# Fitting an antibody to a Clavibacter DUF1905 protein

The target is a DUF1905 domain-containing protein from Clavibacter, possibly just one domain of it. The site combines a glycine-rich loop with neighbouring strands and loops, and the binder is an antibody Fv.

Target: MDDDLPLDFTAPLEVWEARREFMTSVTVPVELGGMLQELGEAGRRGFGSVPVRVRVGLTTWRTSVFPKGDGTWMLPVKRAVRDAQALEVGGPVHVHLEPLG

Starting binder: VH: EVQLVESGGGLVQPGGSLRLSCAASGFTFSNNRMTWVRQAPGKGLEWVSVIYSNGDTYYADSVKGRFTISRHNSKNTLFLQMNSLRAEDTAVYYCARFDDTGSIDVWGQGTTVTVSS VL: DIQMTQSPSSLSASVGDRVTITCRASQSIETRLNWYQQKPGKAPKLLIFAADLLGTGAPSRFSGSGSGTDFTLTISSLQPEDFATYYCQQNYNAEGITFGQGTKLEIK

Computed backbone of the complex, before any changes:
């Protein structure tokens, strides 16, 4: 049951690749990484990406998380979410993550 | 600066063999999944094969058993050994890189393989 | 294999038009869908990944949407440089990556 998992975390908002300054992400911590790794079937499904439902404050959306190779995962945070929740680069983002696959 | 350069294409008779090479530069080659994608004249894109960082390989059904993808990480080189070639294998073959999102973000210029009597 | 069917196979549109191209998967691929642009004689270029995330260097007039089996690429205001063929590609499983057959966009 997903409500038995520690699906909440806080991480700083980071710029995702310098050439895409309008795109940002947060790092999903290693404590959730093992479950995400299993859902990605050791990189076979979606090249290891995992579809998720995400909640930050009052904003909920669907996206994918991508493995970073060190047991942590990257969660994209689009401009619309940044604007809706007044997120700042370098600031904390409080995330509820629900894997969908 | 990131660059993929294919070589080894040419004219070959049906049933023949060719080995394609792809020289990579400007990134840490051993960290990326690498792939071959082909495009027959006037046709769409067709995925051929992928090799993961750990050496695991996967193939399209159309080439399984005839083609072998491999990599030499210390020389930054990707290979495609193509055996038992058929006329329908005629295409431009692109060497390409998967990024960490599972998308193909870098493509070579392609090398042309023509299988004809 | 998961078959990807694009619609239409070709279309003509005027500069400034809003253009949509669709891609349908033969089974659910969740959001594991990429879009590529290819101009004649060139290698493809990534536009959209994970159904709706803009690829590096892609103009913001391009957007993607969809999940499950039905996906759309939208160009909000067509530019002359958008004359190209567009491909969707699923990467649901490593064992069966497939592309759509392509949509050729011609500018009137």
């Amino acid at each position: 049951m997903d409500d038995d998992l520690p699906l909440d975390f806080t991480a700083p908002l980071e710029v995702w690749e310098a050439r895409r300054e309008f795109m940002t992400s947060v790092t999903v911590p290693v404590e959730l990484g093992g479950m995400l790794q299993e859902l990605g079937e050791a990189g076979r499904r979606g090249f290891g990406s995992v579809p998720v439902r995400v909640r930050v404050g009052l904003t909920t959306w669907r996206t994918s998380v991508f493995p970073k190779g060190d047991g942590t995962w990257m969660l994209p945070v689009k401009r619309a979410v940044r604007d809706a929740q007044a997120l700042e680069v370098g600031g904390p983002v409080h995330v509820h993550l629900e894997p969908l696959g | 600066e990131v660059q993929l350069v294919e070589s080894g294409g040419g004219l070959v008779q049906p049933g023949g063999s060719l080995r394609l090479s792809c020289a990579a530069s400007g990134f840490t080659f051993s960290n990326n999944r690498m792939t071959w994608v082909r495009q027959a004249p006037g046709k769409g894109l067709e995925w051929v094969s992928v090799i993961y960082s750990n050496g695991d390989t996967y193939y399209a059904d159309s080439v399984k058993g005839r083609f072998t993808i491999s990599r030499h990480n210390s020389k930054n080189t990707l290979f495609l050994q193509m055996n038992s070639l058929r006329a329908e294998d005629t295409a431009v073959y692109y060497c390409a890189r998967f990024d960490d999102t599972g998308s193909i973000d870098v493509w070579g210029q392609g090398t042309t393989v023509t299988v004809s009597s | 294999d998961i078959q990807m069917t694009q619609s239409p196979s070709s279309l003509s549109a005027s500069v400034g038009d809003r253009v949509t191209i669709t891609c349908r998967a033969s089974q659910s691929i969740e959001t594991r869908l990429n879009w590529y642009q290819q101009k004649p004689g060139k290698a493809p270029k990534l536009l959209i990944f994970a159904a709706d995330l803009l690829g590096t260097g892609a103009p913001s007039r391009f957007s993607g949407s969809g999940s499950g089996t039905d996906f759309t690429l939208t160009i909000s205001s067509l530019q002359p440089e958008d004359f190209a063929t567009y491909y969707c590609q699923q990467n649901y499983n490593a064992e069966g990556i497939t592309f759509g057959q392509g949509t050729k966009l011609e500018i009137k």

Every structure here is computed, and every verdict on binding derives from those models, without measurement. Numbering runs sequentially along each chain. H: and L: mark the binder's heavy and light chains; unprefixed residues belong to the target. Each design modifies the reference, the best binder so far, and its swaps carry forward only where stated.

## The third heavy loop and its neighbours

How do H:p.Phe98Leu and L:p.Ala94Ser affect the starting binder?

Result: It probably underperforms the reference. Originally, H:Phe98 in CDR-H3 rests against Phe47, and L:Ala94 in CDR-L3 shares a backbone hydrogen bond with Arg44. The new design cannot be placed reliably, so neither swap can be singled out.

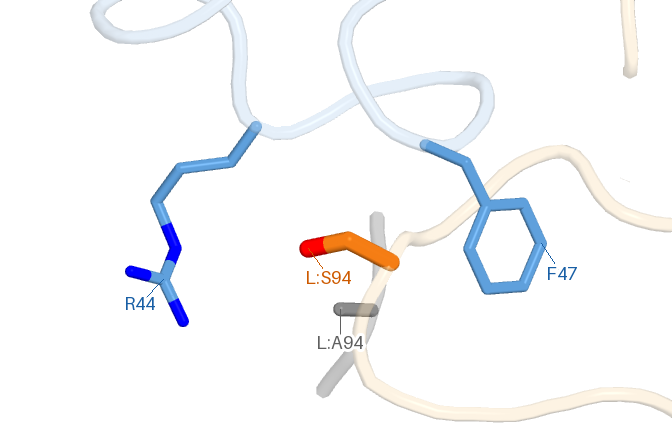
L:p.Ala94Ser near Arg44 and Phe47, with the old side chain gray, the new one orange and target residues blue. Only one of the repeated predictions is pictured each time, with dashes for its possible hydrogen bonds; the text goes by what most predictions agree on, which may be fewer bonds.

Is binding lower or higher after H:p.Asp100Gln and L:p.Gly55Phe?

Result: Predicted to be lower. H:Asp100 only grazes Phe66 and Pro67, while L:Gly55 in CDR-L2 has no lasting contact. The new pose is uncertain, and those sparse contacts leave the decline unexplained.

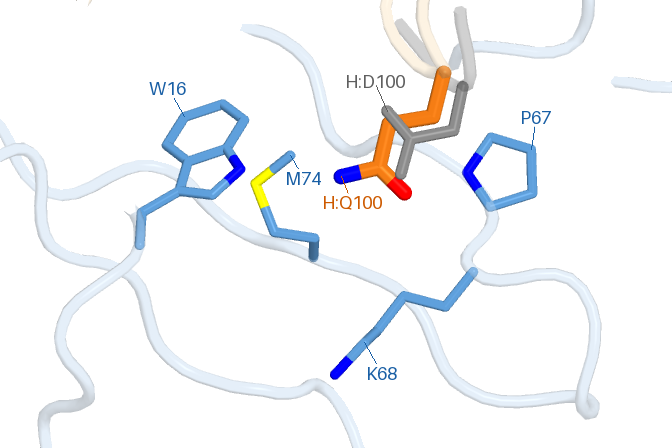
H:p.Asp100Gln with Trp16, Pro67, Lys68 and Met74.

## The light-chain face

Do L:p.Thr31Ile and L:p.Tyr92Asp compromise binding?

Result: No, predicted binding roughly matches the reference, which stays. In CDR-L1, L:Ile31 packs against Thr63, where threonine skimmed Ser64. In CDR-L3, L:Asp92 forms a salt bridge with Arg45, replacing tyrosine's packing there and its backbone bond to Gly46. Gains and losses may cancel.

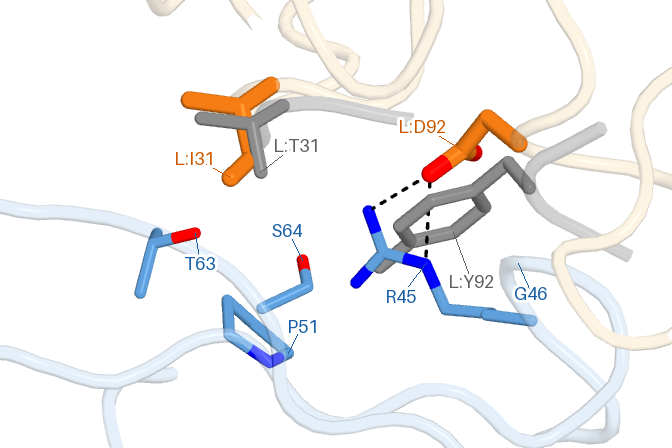
L:p.Tyr92Asp and L:p.Thr31Ile with Arg45, Gly46, Thr63 and Ser64.

What do L:p.Glu30Phe, L:p.Thr31Gln and L:p.Arg32Lys do to binding?

Result: This design probably falls far below the reference. L:Glu30 and L:Thr31 hardly reach the target, but L:Arg32 lies against Arg45 and Gly46 and hydrogen-bonds to Ser49. No dependable pose emerges; lysine may be unable to reproduce arginine's bonding.

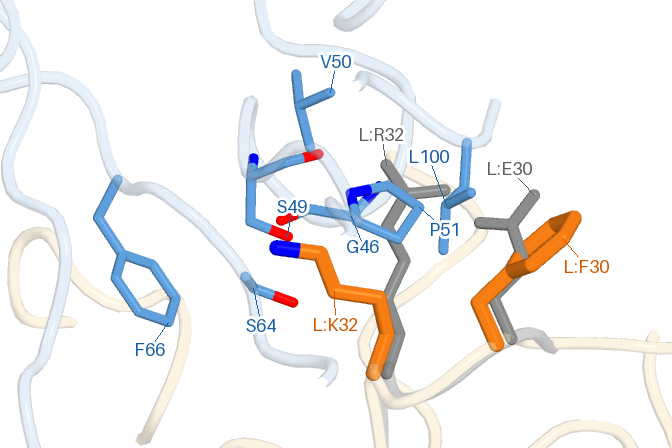
L:p.Arg32Lys and L:p.Glu30Phe, overlaid on the reference pose, near Gly46, Ser49, Pro51 and Leu100.

Does binding rise or fall with L:p.Arg32Pro and L:p.Asn91Pro?

Result: It is expected to fall. Besides removing that arginine, the design alters L:Asn91, which touches Phe47 and bonds backbone to backbone with Gly46. Proline restricts the backbone and lacks an amide hydrogen, so it may distort both loops, though the pose is unresolved.

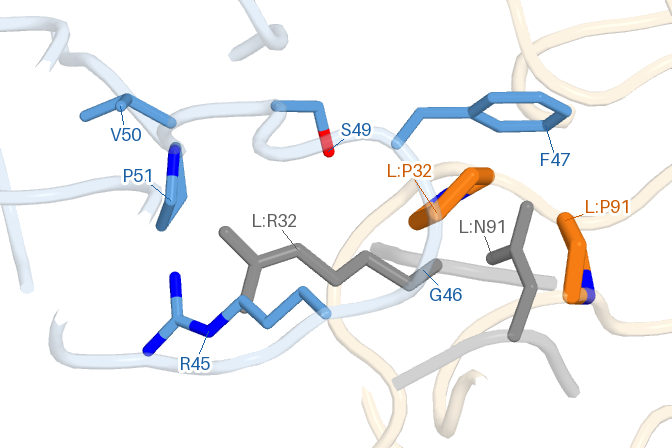
L:p.Arg32Pro and L:p.Asn91Pro beside Arg45, Gly46, Phe47 and Ser49.

Do H:p.Tyr52Trp, L:p.Asp52Lys and L:p.Asn93Trp weaken binding?

Result: Yes, according to the prediction. H:Tyr52 in CDR-H2 packs against Phe47, L:Asn93 brushes the Arg44–Gly46 stretch, and L:Asp52 in CDR-L2 forms a salt bridge with Lys78. Without a trustworthy pose, repulsion between the two lysines and crowding by tryptophan both remain plausible.

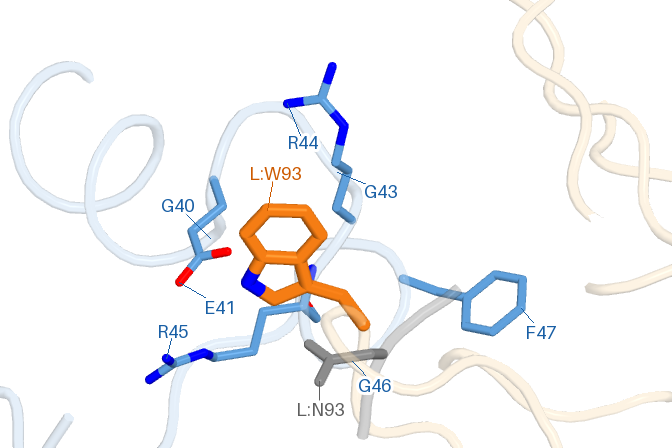
L:p.Asn93Trp, overlaid on the reference pose, near Arg44, Arg45 and Gly46.

How does the binder fare with H:p.Gly102Ala and L:p.Gly55Ser?

Result: It probably does far worse than the reference. H:Gly102 in CDR-H3 just reaches Phe47, while L:Gly55 has no stable partner. The variant's placement is unclear, but either loop may need glycine's small size or backbone freedom.

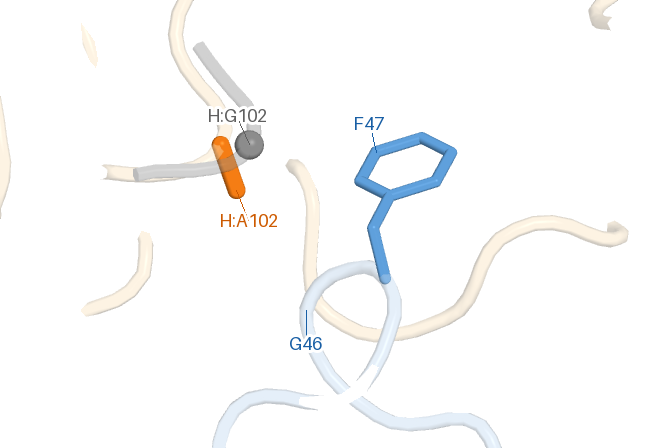
H:p.Gly102Ala beside Gly46 and Phe47.

Is binding weaker or stronger after L:p.Phe49Val and L:p.Gly55Ser?

Result: Weaker, as modelled. The framework residue L:Phe49 lies against Trp16, Arg20 and Phe66, a span valine may be too short to cover. The pose is again uncertain, and the serine could contribute.

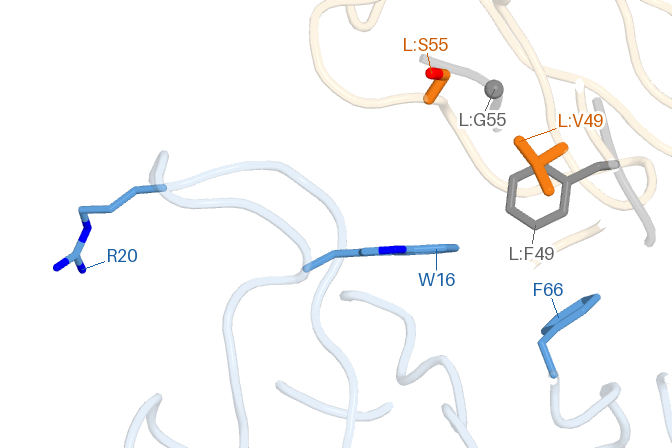
L:p.Phe49Val and L:p.Gly55Ser with Trp16, Arg20 and Phe66.

## Around Phe47 and Pro67

Do H:p.Arg33Lys, H:p.Asp100Asn and L:p.Thr31Gln compromise binding?

Result: No, this is a predicted improvement, and it becomes the reference. In CDR-H1, H:Lys33 keeps arginine's packing on Phe47 without its hydrogen bond. L:Gln31 grazes Arg62 and Thr63. H:Asn100 now packs against Pro67 and bonds to its backbone, something an amide can do as a donor and charged aspartate cannot. That may help, although glutamine, a longer amide, was part of a weaker design.

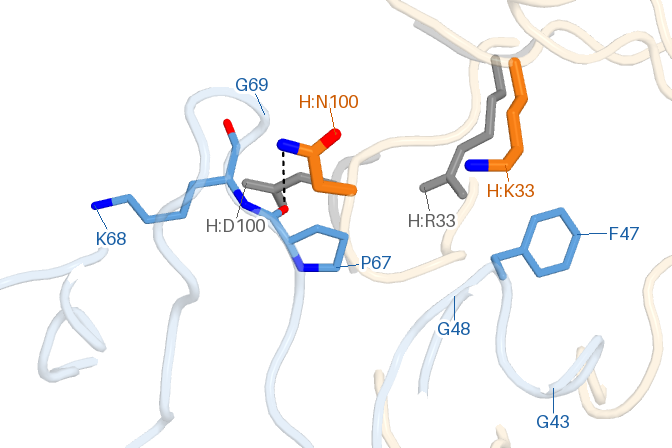
H:p.Asp100Asn and H:p.Arg33Lys with Phe47, Pro67 and Lys68.

What effect do H:p.Phe98Asp and L:p.Asn91Asp have?

Result: The design probably underperforms the reference by a wide margin. Both original residues press against Phe47. No reliable pose results, but burying two carboxylates beside a nonpolar ring would likely be costly.

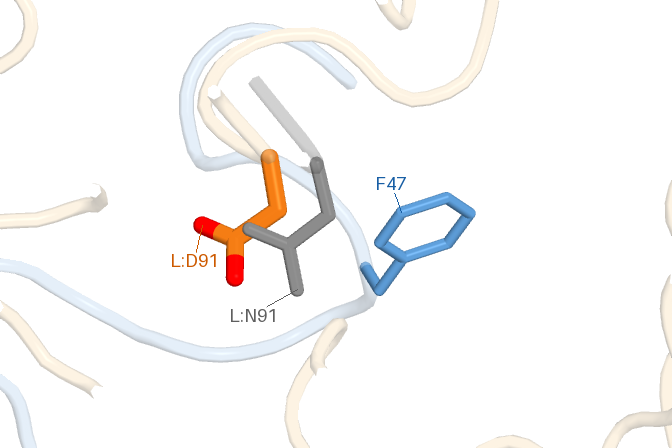
L:p.Asn91Asp next to Phe47.

Is binding lower or higher after H:p.Phe98Ile and L:p.Ile97Val?

Result: Predicted to be higher, so both swaps carry forward. The smaller hydrophobic residues, in CDR-H3 and CDR-L3, still touch Phe47. H:Val50 joins them and H:Tyr52 bonds to the Gly43 backbone, while H:Asn100 loses Pro67. The loop may be seating better. Since the design with H:Leu98 fared worse, shape or the partner swap probably matters alongside size.

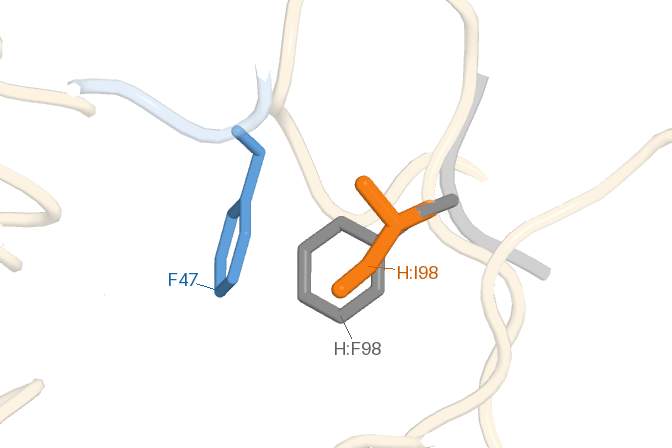
H:p.Phe98Ile against Phe47.

## The second loops and the rim

Do H:p.Val50Ile and L:p.Asp52Asn impair binding?

Result: Yes, predicted binding drops sharply. H:Ile50 in CDR-H2 retains contact with Phe47, but neutral L:Asn52 loses the salt bridge and backbone bond to Lys78. H:Tyr52 also leaves Gly43. Together with the earlier lysine swap, this suggests Lys78 favors an acidic partner, though neither swap is tested alone.

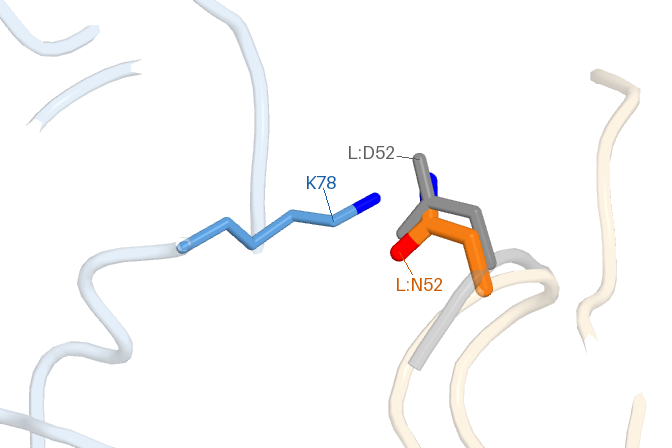
L:p.Asp52Asn facing Lys78.

How do H:p.Ser53Glu and L:p.Glu30Phe affect the binder?

Result: It probably outperforms the reference, and replaces it. H:Glu53 in CDR-H2, like the serine, makes no steady contact. L:Phe30 extends glutamate's contact with Pro51 to Leu100 and Gly101, plausibly covering a nonpolar patch, and H:Asn100 regains its Pro67 bond. With L:Phe30 and L:Gln31 both now accepted, L:p.Arg32Lys looks the likeliest cause of their earlier joint setback.

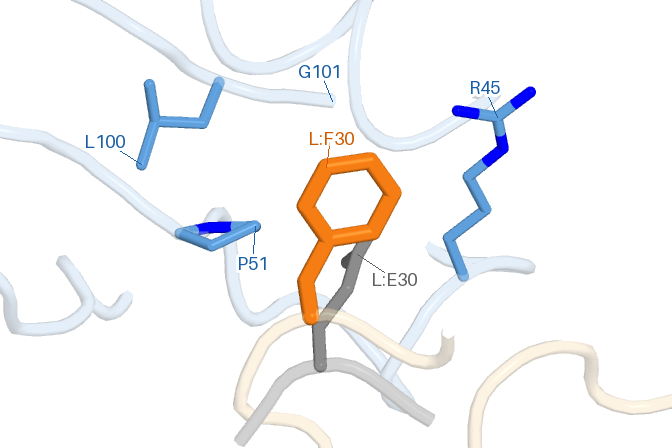
L:p.Glu30Phe with Arg45, Pro51, Leu100 and Gly101.

## Where the heavy chain meets Gly46 and Phe47

Does binding go down or up with H:p.Tyr58Phe and H:p.Gly102Phe?

Result: Far down, in the prediction. H:Phe58 in CDR-H2 keeps tyrosine's packing against Arg44. H:Phe102 touches the Gly46–Ser49 stretch, Phe66 and Pro67, where glycine only skimmed Gly46 and Phe47. Yet the bonds to Gly43 and Pro67 disappear, suggesting the ring displaces its neighbours.

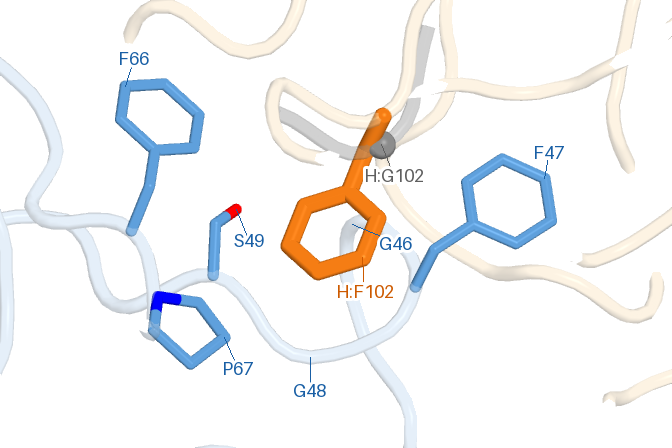
H:p.Gly102Phe among Gly46, Phe47, Ser49, Phe66 and Pro67.

Do H:p.Lys33Met, H:p.Ile98Met and H:p.Gly102Ser compromise binding?

Result: Yes, heavily, as computed. Both methionines preserve packing against Phe47, and H:Ser102 adds hydrogen bonds to the Gly46 and Phe47 backbone. However, H:Tyr52 loses Gly43 and H:Tyr58 loses Arg44, so the new bonds may come at the expense of the wider fit.

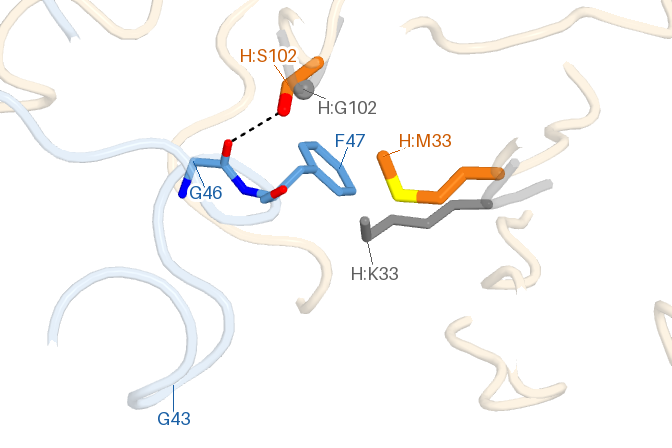
H:p.Gly102Ser and H:p.Lys33Met with Gly43, Gly46 and Phe47.

How does the binder respond to H:p.Asn100Gly and H:p.Gly102Asn?

Result: It probably falls well short of the reference. H:Gly100 gives up the Pro67 bond and merely brushes Phe66. H:Asn102 bonds to Ser49 and the Phe47 backbone, but H:Val50 leaves Phe47 and H:Tyr52 leaves Gly43. Every replacement of H:Gly102 accompanies a large predicted loss, hinting that a side chain fits poorly here, although other swaps are always present.

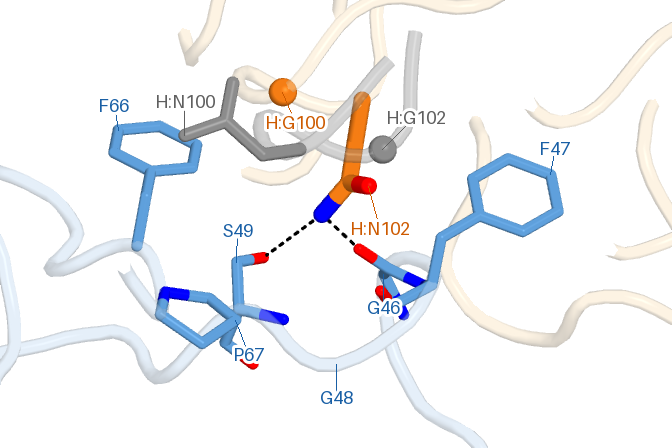
H:p.Gly102Asn and H:p.Asn100Gly with Phe47, Ser49, Phe66 and Pro67.

## The whole interface

The best design carries H:p.Arg33Lys, H:p.Ser53Glu, H:p.Phe98Ile, H:p.Asp100Asn, L:p.Glu30Phe, L:p.Thr31Gln and L:p.Ile97Val. It is predicted to bind far better than the start, with a confidently modelled interface.

Final binder: VH: EVQLVESGGGLVQPGGSLRLSCAASGFTFSNNKMTWVRQAPGKGLEWVSVIYENGDTYYADSVKGRFTISRHNSKNTLFLQMNSLRAEDTAVYYCARIDNTGSIDVWGQGTTVTVSS VL: DIQMTQSPSSLSASVGDRVTITCRASQSIFQRLNWYQQKPGKAPKLLIFAADLLGTGAPSRFSGSGSGTDFTLTISSLQPEDFATYYCQQNYNAEGVTFGQGTKLEIK

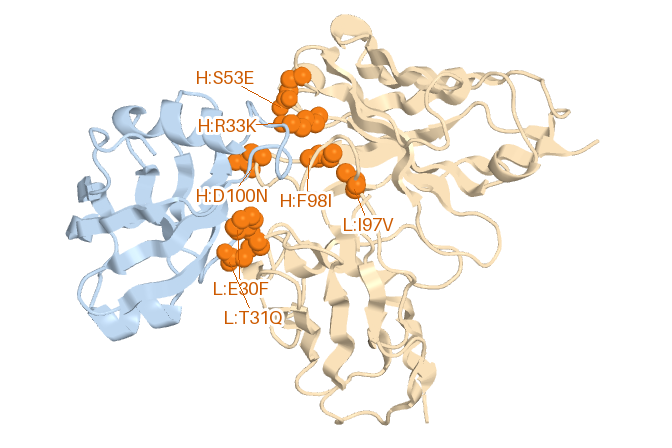
The final complex, with the target pale blue, the binder pale orange and side chains changed from the start as orange spheres.

The predictions favor a snug, largely nonpolar pocket for Phe47, lined by H:Val50, H:Tyr52, H:Ile98, L:Val97 and H:Lys33. Beside it, L:Asn91, L:Tyr92 and L:Ala94 hold Gly46 and Arg44 through backbone bonds, and L:Glu95 pairs with Arg44.

Around this core, they favor arginine at L:32 for Ser49, an acid at L:52 for Lys78, and asparagine at H:100 for Pro67. Aromatic rings appear to suit L:30, against Pro51 and Leu100, and L:49, against Trp16 and Phe66.

They disfavor designs with acids in the Phe47 pocket, prolines at L:32 and L:91, or replacements for H:Gly102 and L:Gly55, even where new contacts appear. Because the swaps come in groups, each preference remains an inference.